# Reading the interface between a minibinder and ribosomal protein bL25

Our starting design is an 89-residue helical minibinder, and the modelling cannot place it on its target with any confidence. That target is bL25, a protein of the large bacterial ribosomal subunit. All structures and binding effects here are computed estimates, untested by experiment.

Target sequence: METVEIQIEPRDSGSKGKVKELRRQGKLPGVFYGPKAQAVPLELDRKEFLSRVADLEGSRLIRIKSASPLLADRVALVKEMQFHPVTGEVVHADFYEVDLTAKIRVKVPLHFVGKAEGVVRGGILQPVVREVEVECLPMDIPEYFNVEVSALDIGHSLHITDLPMREGVVAVYETNFTLVTVVPPTVEEAPAAEAAPAVVVEGAEAPAAAPEEKKKEESSES

Starting binder: LEAEIRRLRRRIKAIRKRLAMLMIAQIAVDRMEREDPNASEEMRRMYEMRKRMIERMMRRLRRILRRLLRRDDMLMMELQKERARARYQ

This is the structural model for those sequences.
């Protein structure tokens, strides 16, 4: 778990016009809250937030630097971000107070690593979820989980129970849901009209010989 | 392999504990500096020296931790591959 310091200051809870002015000045509005703290509206420099926190994958512990005693010496993490529905830019961020001695729940991104056997054979790797919720101490929060997919063939899946957890990290789930699956290709190469005037592109390539039973004796020797 | 993972995780846990203690110390120094607004120049130099020392120690430990976590990820991925092969073979 990495930590960063960010200058953050409290703000007046503002009307829509005041919040819009903050964003025009390059500031990002937000809120700081937690189990021991009442909500405190805040503002911070948008570019600093993007470069130090939002553009980096994974959770970061944030030491809040502030002139205000309401926020000074607080440790937080970004619990949620709100994005503009059209531009995709971050418009608001929720900072959750962190107690280094208490477990918290956080979403951790998944990285699917390796080349699945099913993908080599023409299948499609289809991620079902991109994050999993875990419960752990703040210092134990992983930046991401590597999910090894090399052994998956077409029709195989990995479920949340197949994801190995690091010590001190417990996945939070109610059902054994799927993380990723390898599906057959959806290309419907012309089962009939290869000579159709339409498109003799890829699909016309595979008359009856598309499936090759290649017979490889020198298969990868160990 | 399992013994290597256990040994590695003990080291990771120890480093995380030291980092948490250093973070607490860092917060304490910042608080002392804030609560001493009339600090002499000598006191201000002391606060800066302490902050700098803590930052160096934390940076060193984070570098080590990053290396150990990368090793742990490698070992866990290898274990995951072995389990997958046993299940589908």

Each variant makes one substitution in the binder and is compared with the baseline, the best design so far.

## D73N

Binder D73, in helix 2, has no contacts we can trust without a settled pose. Is D73N predicted to improve on the baseline?

No, the two are roughly equal, and we keep D73. Removing this negative charge leaves the binder's placement just as uncertain.

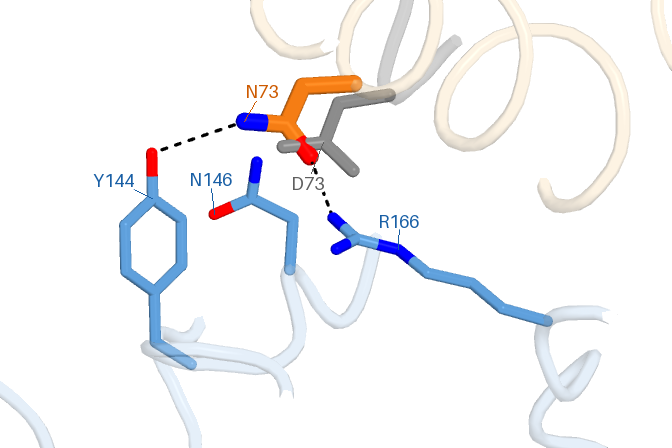
Close-up of D73N, with the old side chain gray, the new one orange, and target Y144, N146 and R166 blue. The close-ups each come from a single predicted structure, whose polar contacts are dashed; only those that persist from model to model count as bonds in the text.

## Q80M

Binder Q80, further along helix 2, likewise has no assignable partners. How does Q80M look for binding?

Promising: predicted binding improves. The binder now takes a definite position, with M80 against target V147, L163 and P164. A flexible, nonpolar side chain plausibly suits this hydrophobic patch. Q80M joins the baseline.

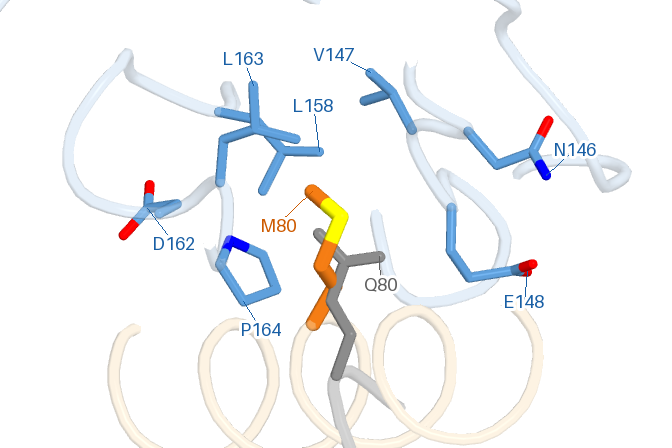
Q80M beside target V147, E148, L163 and P164.

## R34Y

Binder R34, in helix 1, forms a salt bridge with target D73. In which direction, if any, does R34Y move binding?

Downward: predicted binding deteriorates, and the pose becomes unreliable. Tyrosine has no positive charge to offer the aspartate, so the lost bridge is a likely cause. R34 stays.

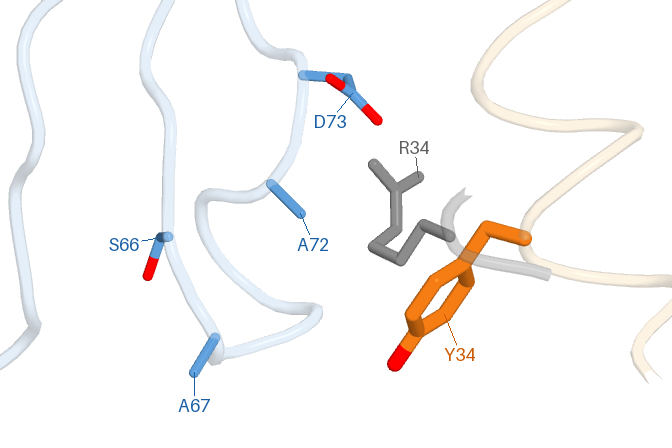
R34Y near target S66, A67, A72 and D73.

## R16W

Binder R16, in helix 1, lies against target D140 and forms a salt bridge with it, but also sits near the positive target R166. Is R16W a stronger binder than the baseline?

No, it is predicted to be far weaker. No dependable pose remains, so we can only infer that the bulky ring fits poorly and cannot replace the polar contact. We discard it.

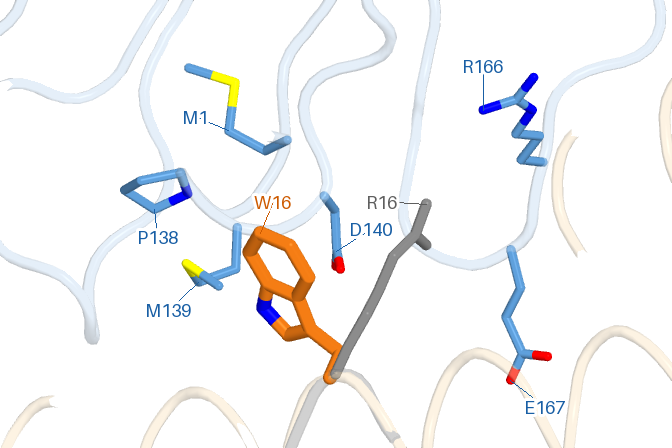
R16W laid onto the baseline pose, with target M139, D140 and R166.

## R9G

Binder R9, early in helix 1, donates a hydrogen bond to the backbone of target M165. Does R9G sacrifice binding strength?

No, predicted strength improves greatly. G9 only grazes target E167, but its neighbours engage: binder I12 meets target R166, while binder K13 forms a salt bridge with target D140 and rests against target E167. Glycine usually costs helix stability, yet removing a long side chain here may let the helix settle closer to the target. R9G is carried forward.

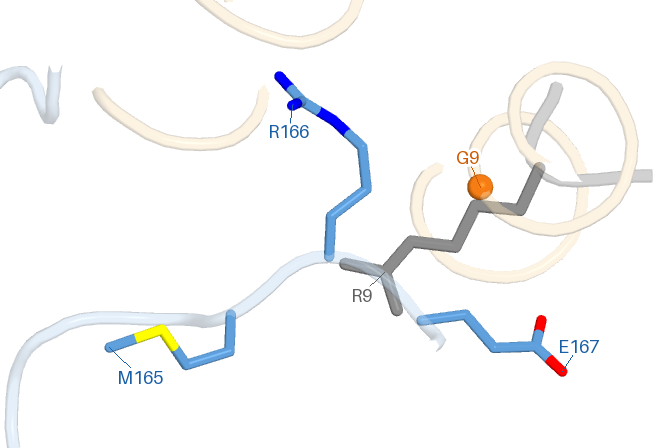
R9G beside target M165, R166 and E167.

## Q26Y

Binder Q26, in helix 1, makes only glancing contact with target R63. Would you expect Q26Y to destabilise the complex?

Yes, the predicted loss is large. Y26 does lie against target R63, and binder R16 gains a salt bridge with target D140. However, binder D30 loses its bridge to target R63 and approaches the like-charged target D73. Binder I27 and L79 also lose their packing with target D73 and P164, respectively. The ring seems to gain its contact at the expense of a better arrangement, so Q26 stays.

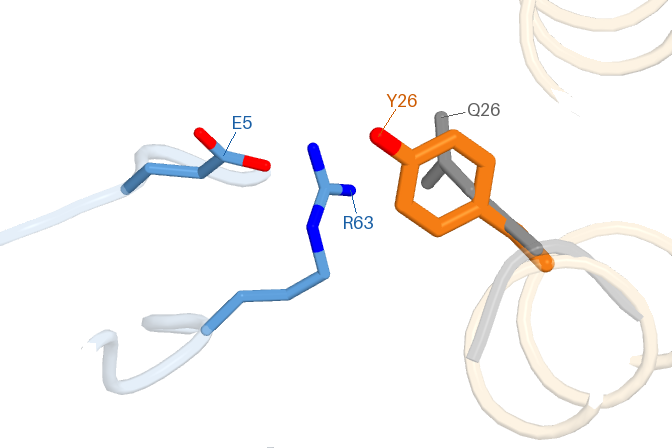
Q26Y with target E5 and R63.

## D72H

Binder D72, in helix 2, pairs its charge with target R166. Is D72H an improvement on the baseline?

No, the prediction is about the same. H72 rests against target R166, binder M76 gains contact with target M165, and binder I12 loses contact with target R166. The new packing may offset the losses, and we retain D72.

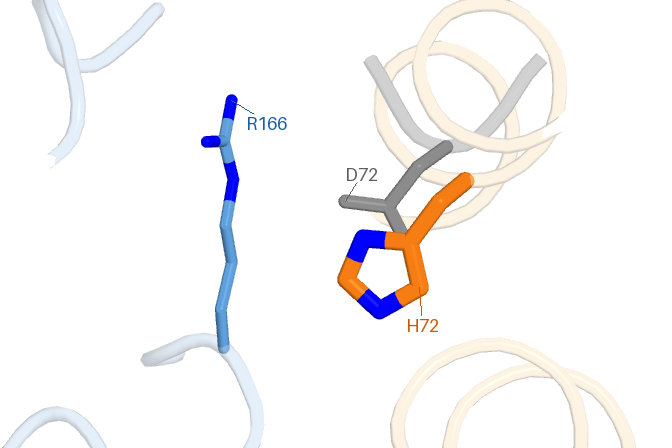
D72H next to target R166.

## R16N

In the present baseline, binder R16 contacts target M139 and D140 and hydrogen-bonds to their backbones, still close to target R166. What is the outlook for binding with R16N?

Favorable: modelled binding improves. N16 keeps the contact with target M139 and hydrogen-bonds to target D140. Elsewhere, binder R62 gains a salt bridge with target E2, while binder D73 loses one with target R166. Tryptophan also removed the positive charge, so relieving repulsion appears insufficient; asparagine probably helps by being small and polar as well. R16N enters the baseline.

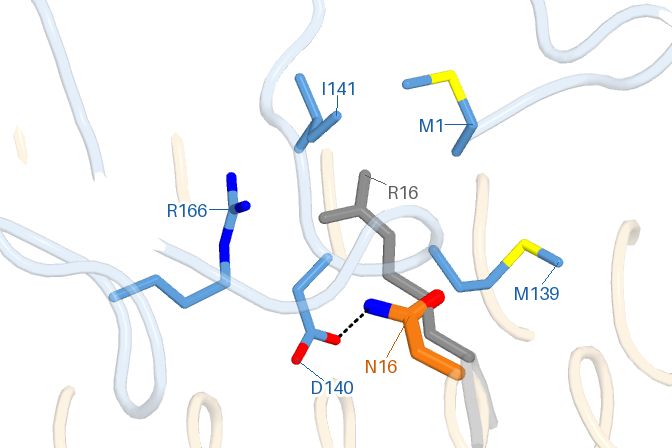
R16N among target M139, D140 and R166.

## R31K

Binder R31, in helix 1, just brushes target D73. Which way, if either, does binding go with R31K?

Neither way, by the prediction. K31 makes the same light contact, although binder R66 loses a salt bridge with target E2. Swapping one positive side chain for another seems to matter little here. We keep R31.

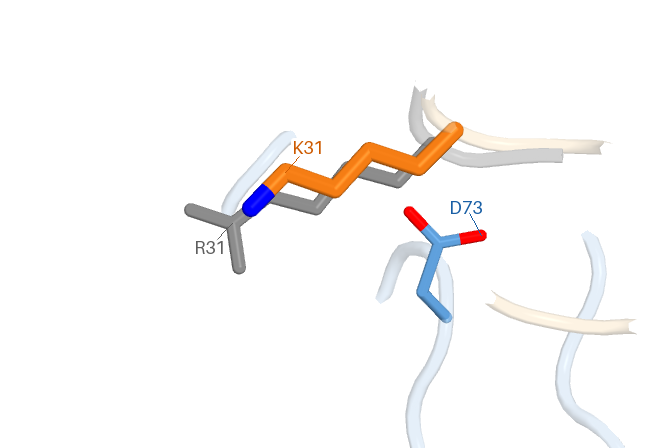
R31K near target D73.

## I24V

Binder I24, in helix 1, sits against target L100. Does I24V bind more strongly than the baseline?

No, it is computed to be equivalent. The shorter valine scarcely reaches target L100, while binder R31 gains a salt bridge with target D73. Either the lost packing is minor or the bridge compensates. I24 remains.

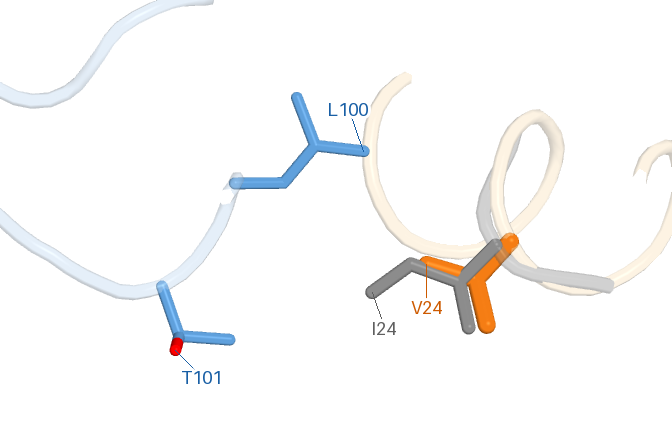
I24V beside target L100 and T101.

## M80R

Binder M80 now nestles among target V147, E148, L163 and P164. Does M80R give up binding strength?

Yes, a great deal of predicted strength is lost, and the binder can no longer be placed reliably. Despite the nearby glutamate, this largely nonpolar patch probably cannot accommodate arginine's large, charged tip. M80 stays.

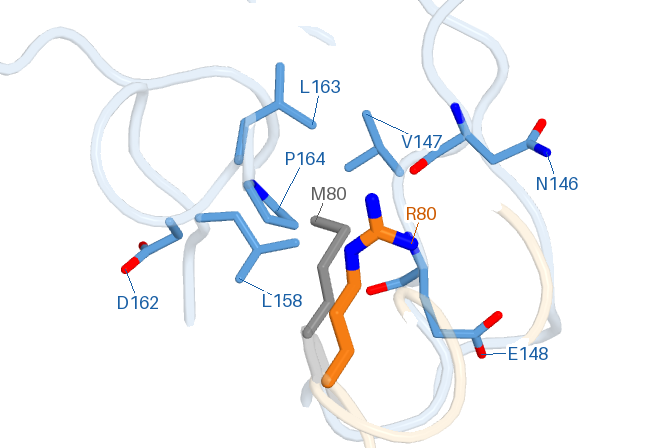
M80R laid onto the baseline pose, with target V147, E148, L163 and P164.

## M80H

Start again from binder M80 in that same patch. Should we expect M80H to make the complex less stable?

Yes, the modelled complex is much less stable. The pose shifts and H80 finds no consistent partner. Binder R62 loses its bridge to target E2, and binder M77 comes away from target E148. A rigid, polar ring may be unable to follow the surface as methionine does. The baseline is unchanged.

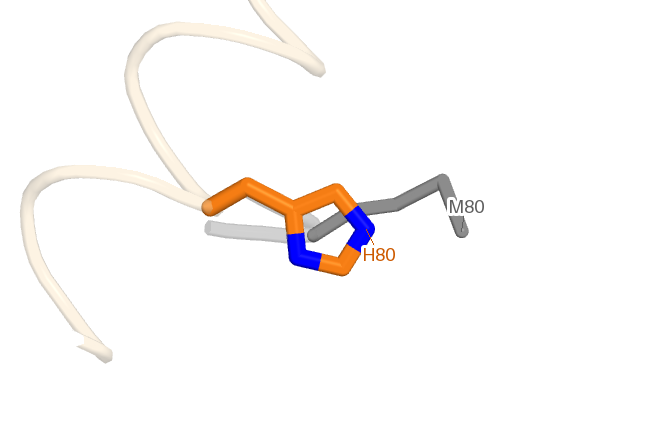
M80H, with the old binder laid onto the new pose and no target residue near enough to draw.

## M80Q

M80Q replaces the same well-packed methionine with the original glutamine. Is it predicted to improve on the baseline?

No, it is roughly equal. Q80 lies against target E148 and P164 and hydrogen-bonds to the backbones of target N146 and E148. Like methionine, it is neutral, unbranched and flexible. Methionine was better earlier, so its advantage appears to depend on context: with R9G+R16N present, the binder may be held well enough for glutamine to serve. We keep M80.

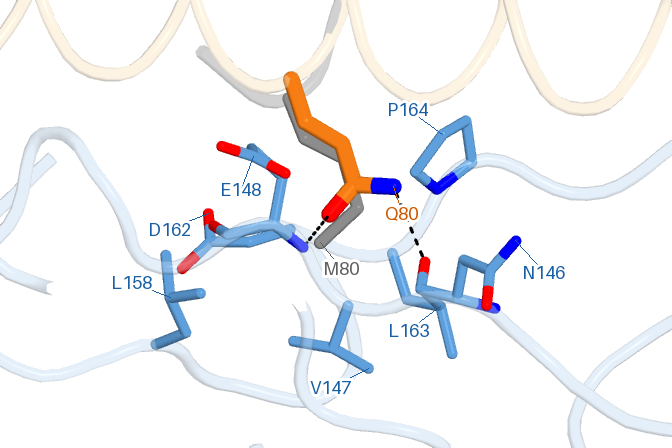
M80Q among target N146, V147, E148 and P164.

## I27Y

Binder I27, in helix 1, rests against target R63 and D73. How does binding fare with I27Y?

Poorly: predicted binding deteriorates. Y27 only skims target D73 and R74. Binder M23 trades target R63 for target M139, and binder N16 gains a hydrogen bond to that methionine's backbone, but binder R62 loses its bridge to target E2. The ring probably fits less snugly and nudges the binder aside. I27 stays.

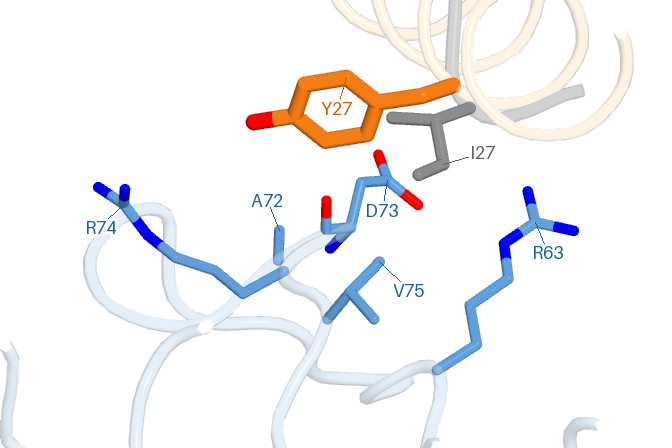
I27Y with target R63, D73, R74 and V75.

## R62N

Binder R62, in helix 2, makes a salt bridge with target E2 and a hydrogen bond to target T3. Does R62N move binding up, down or not at all?

No change is predicted. N62 still touches target E2, binder N16 gains a hydrogen bond to the backbone of target M1, and binder R31 pairs with target D73. The arginine's contacts appear replaceable, though the baseline keeps R62.

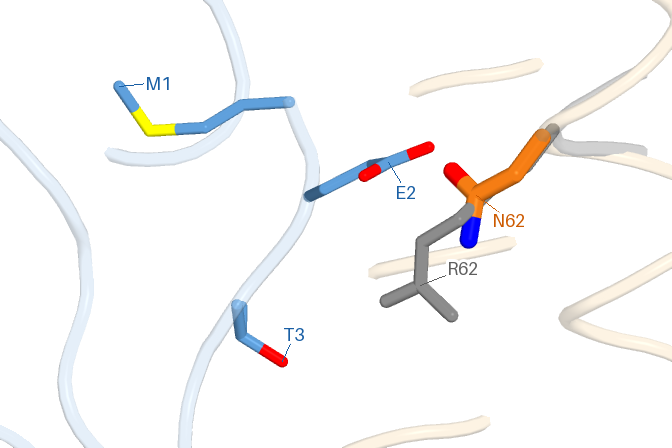
R62N beside target M1, E2 and T3.

## R83E

Binder R83, in helix 2, has no persistent contact with the target. Is R83E the stronger binder?

No, it is predicted to be far weaker, and its placement becomes uncertain. Direct contacts do not explain this. Longer-range repulsion from the nearby target D162 is one possibility. We retain R83.

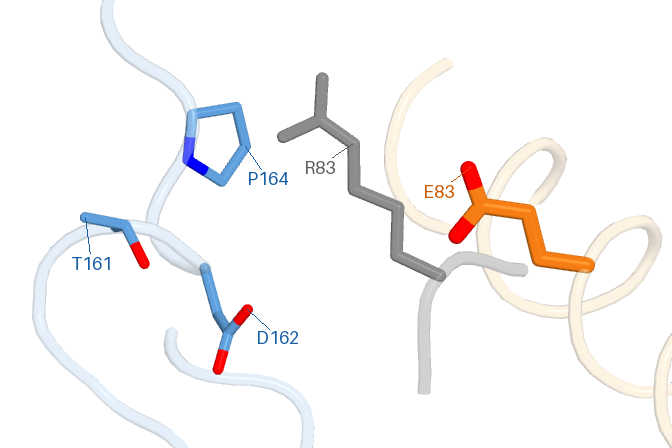
R83E laid onto the baseline pose, with target T161, D162 and P164.

## L79V

Binder L79, in helix 2, leans on target P164. Does L79V cost binding strength?

No, predicted strength is preserved, although V79 makes no lasting target contact. Binder M76 and M80 also cover that proline, which may make the leucine dispensable. With nothing gained, L79 stays.

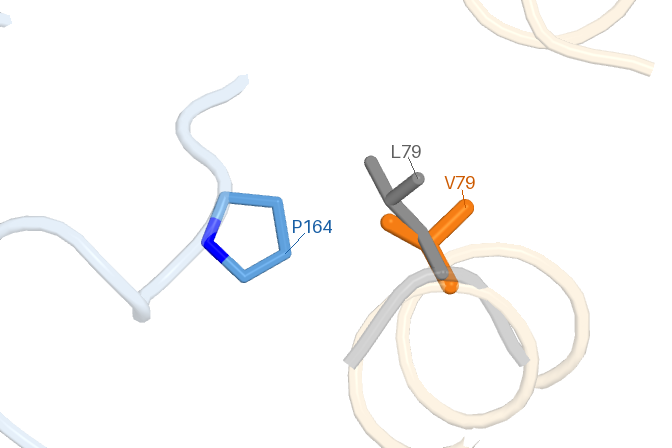
L79V near target P164.

## R87E

Binder R87, near the end of helix 2, forms a salt bridge with target D162. Would you expect R87E to destabilise the complex?

Yes, it is predicted to do so. E87 puts a negative charge beside target D162, and this switch from attraction to repulsion is the likely cause. Binder K13, I27 and R62 also lose their contacts with target G168, R63 and E2, respectively. A new hydrogen bond from binder N16 to the target M139 backbone and a bridge from binder R31 to target D73 apparently cannot compensate. R87 stays.

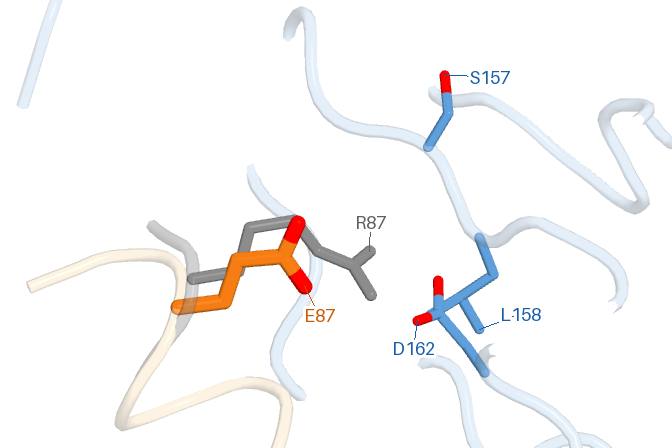
R87E with target S157, L158 and D162.

## What bL25 asks of a binder

The best design overall carries R9G+R16N+Q80M. It is predicted to bind far better than the start and has a confidently modelled interface.

Final binder: LEAEIRRLGRRIKAINKRLAMLMIAQIAVDRMEREDPNASEEMRRMYEMRKRMIERMMRRLRRILRRLLRRDDMLMMELMKERARARYQ

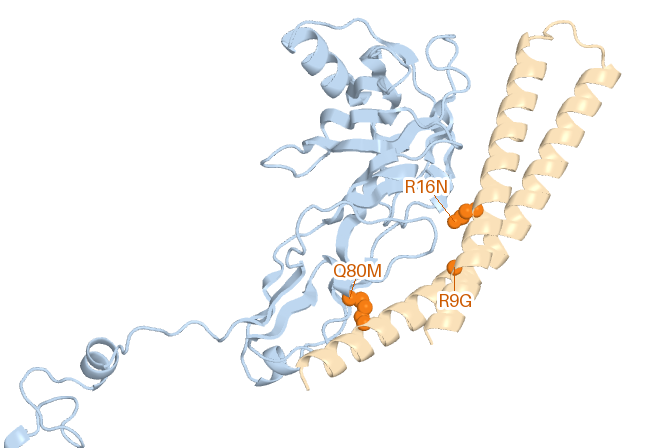
The final complex, with the target pale blue, the binder pale orange and the R9G+R16N+Q80M positions as orange spheres.

Along helix 1, the predictions favor compact residues facing the target's M139, D140 and M165–E167 region: glycine at binder position 9 and a small, neutral hydrogen-bonding side chain at 16, with binder I12 and K13 making contact between them. Binder L19, A20, M23, I24 and I27 supply aliphatic packing. Beyond them, complementary charges are favored, with binder D30 facing target R63 and K65, and binder R34 facing target D73.

On helix 2, the predictions favor a neutral, flexible side chain at position 80, beside target V147, L163 and P164. Methionine suits it, as does glutamine once R9G+R16N is present. Arginine is preferred to glutamate at binder positions 83 and 87, near target D162. Binder positions 24, 31, 62, 72 and 79 tolerate the substitutions tried.

The modelled outcomes argue against large aromatic rings at binder positions 16, 26, 27 and 34, arginine or histidine at 80, and negative charge at 83 or 87.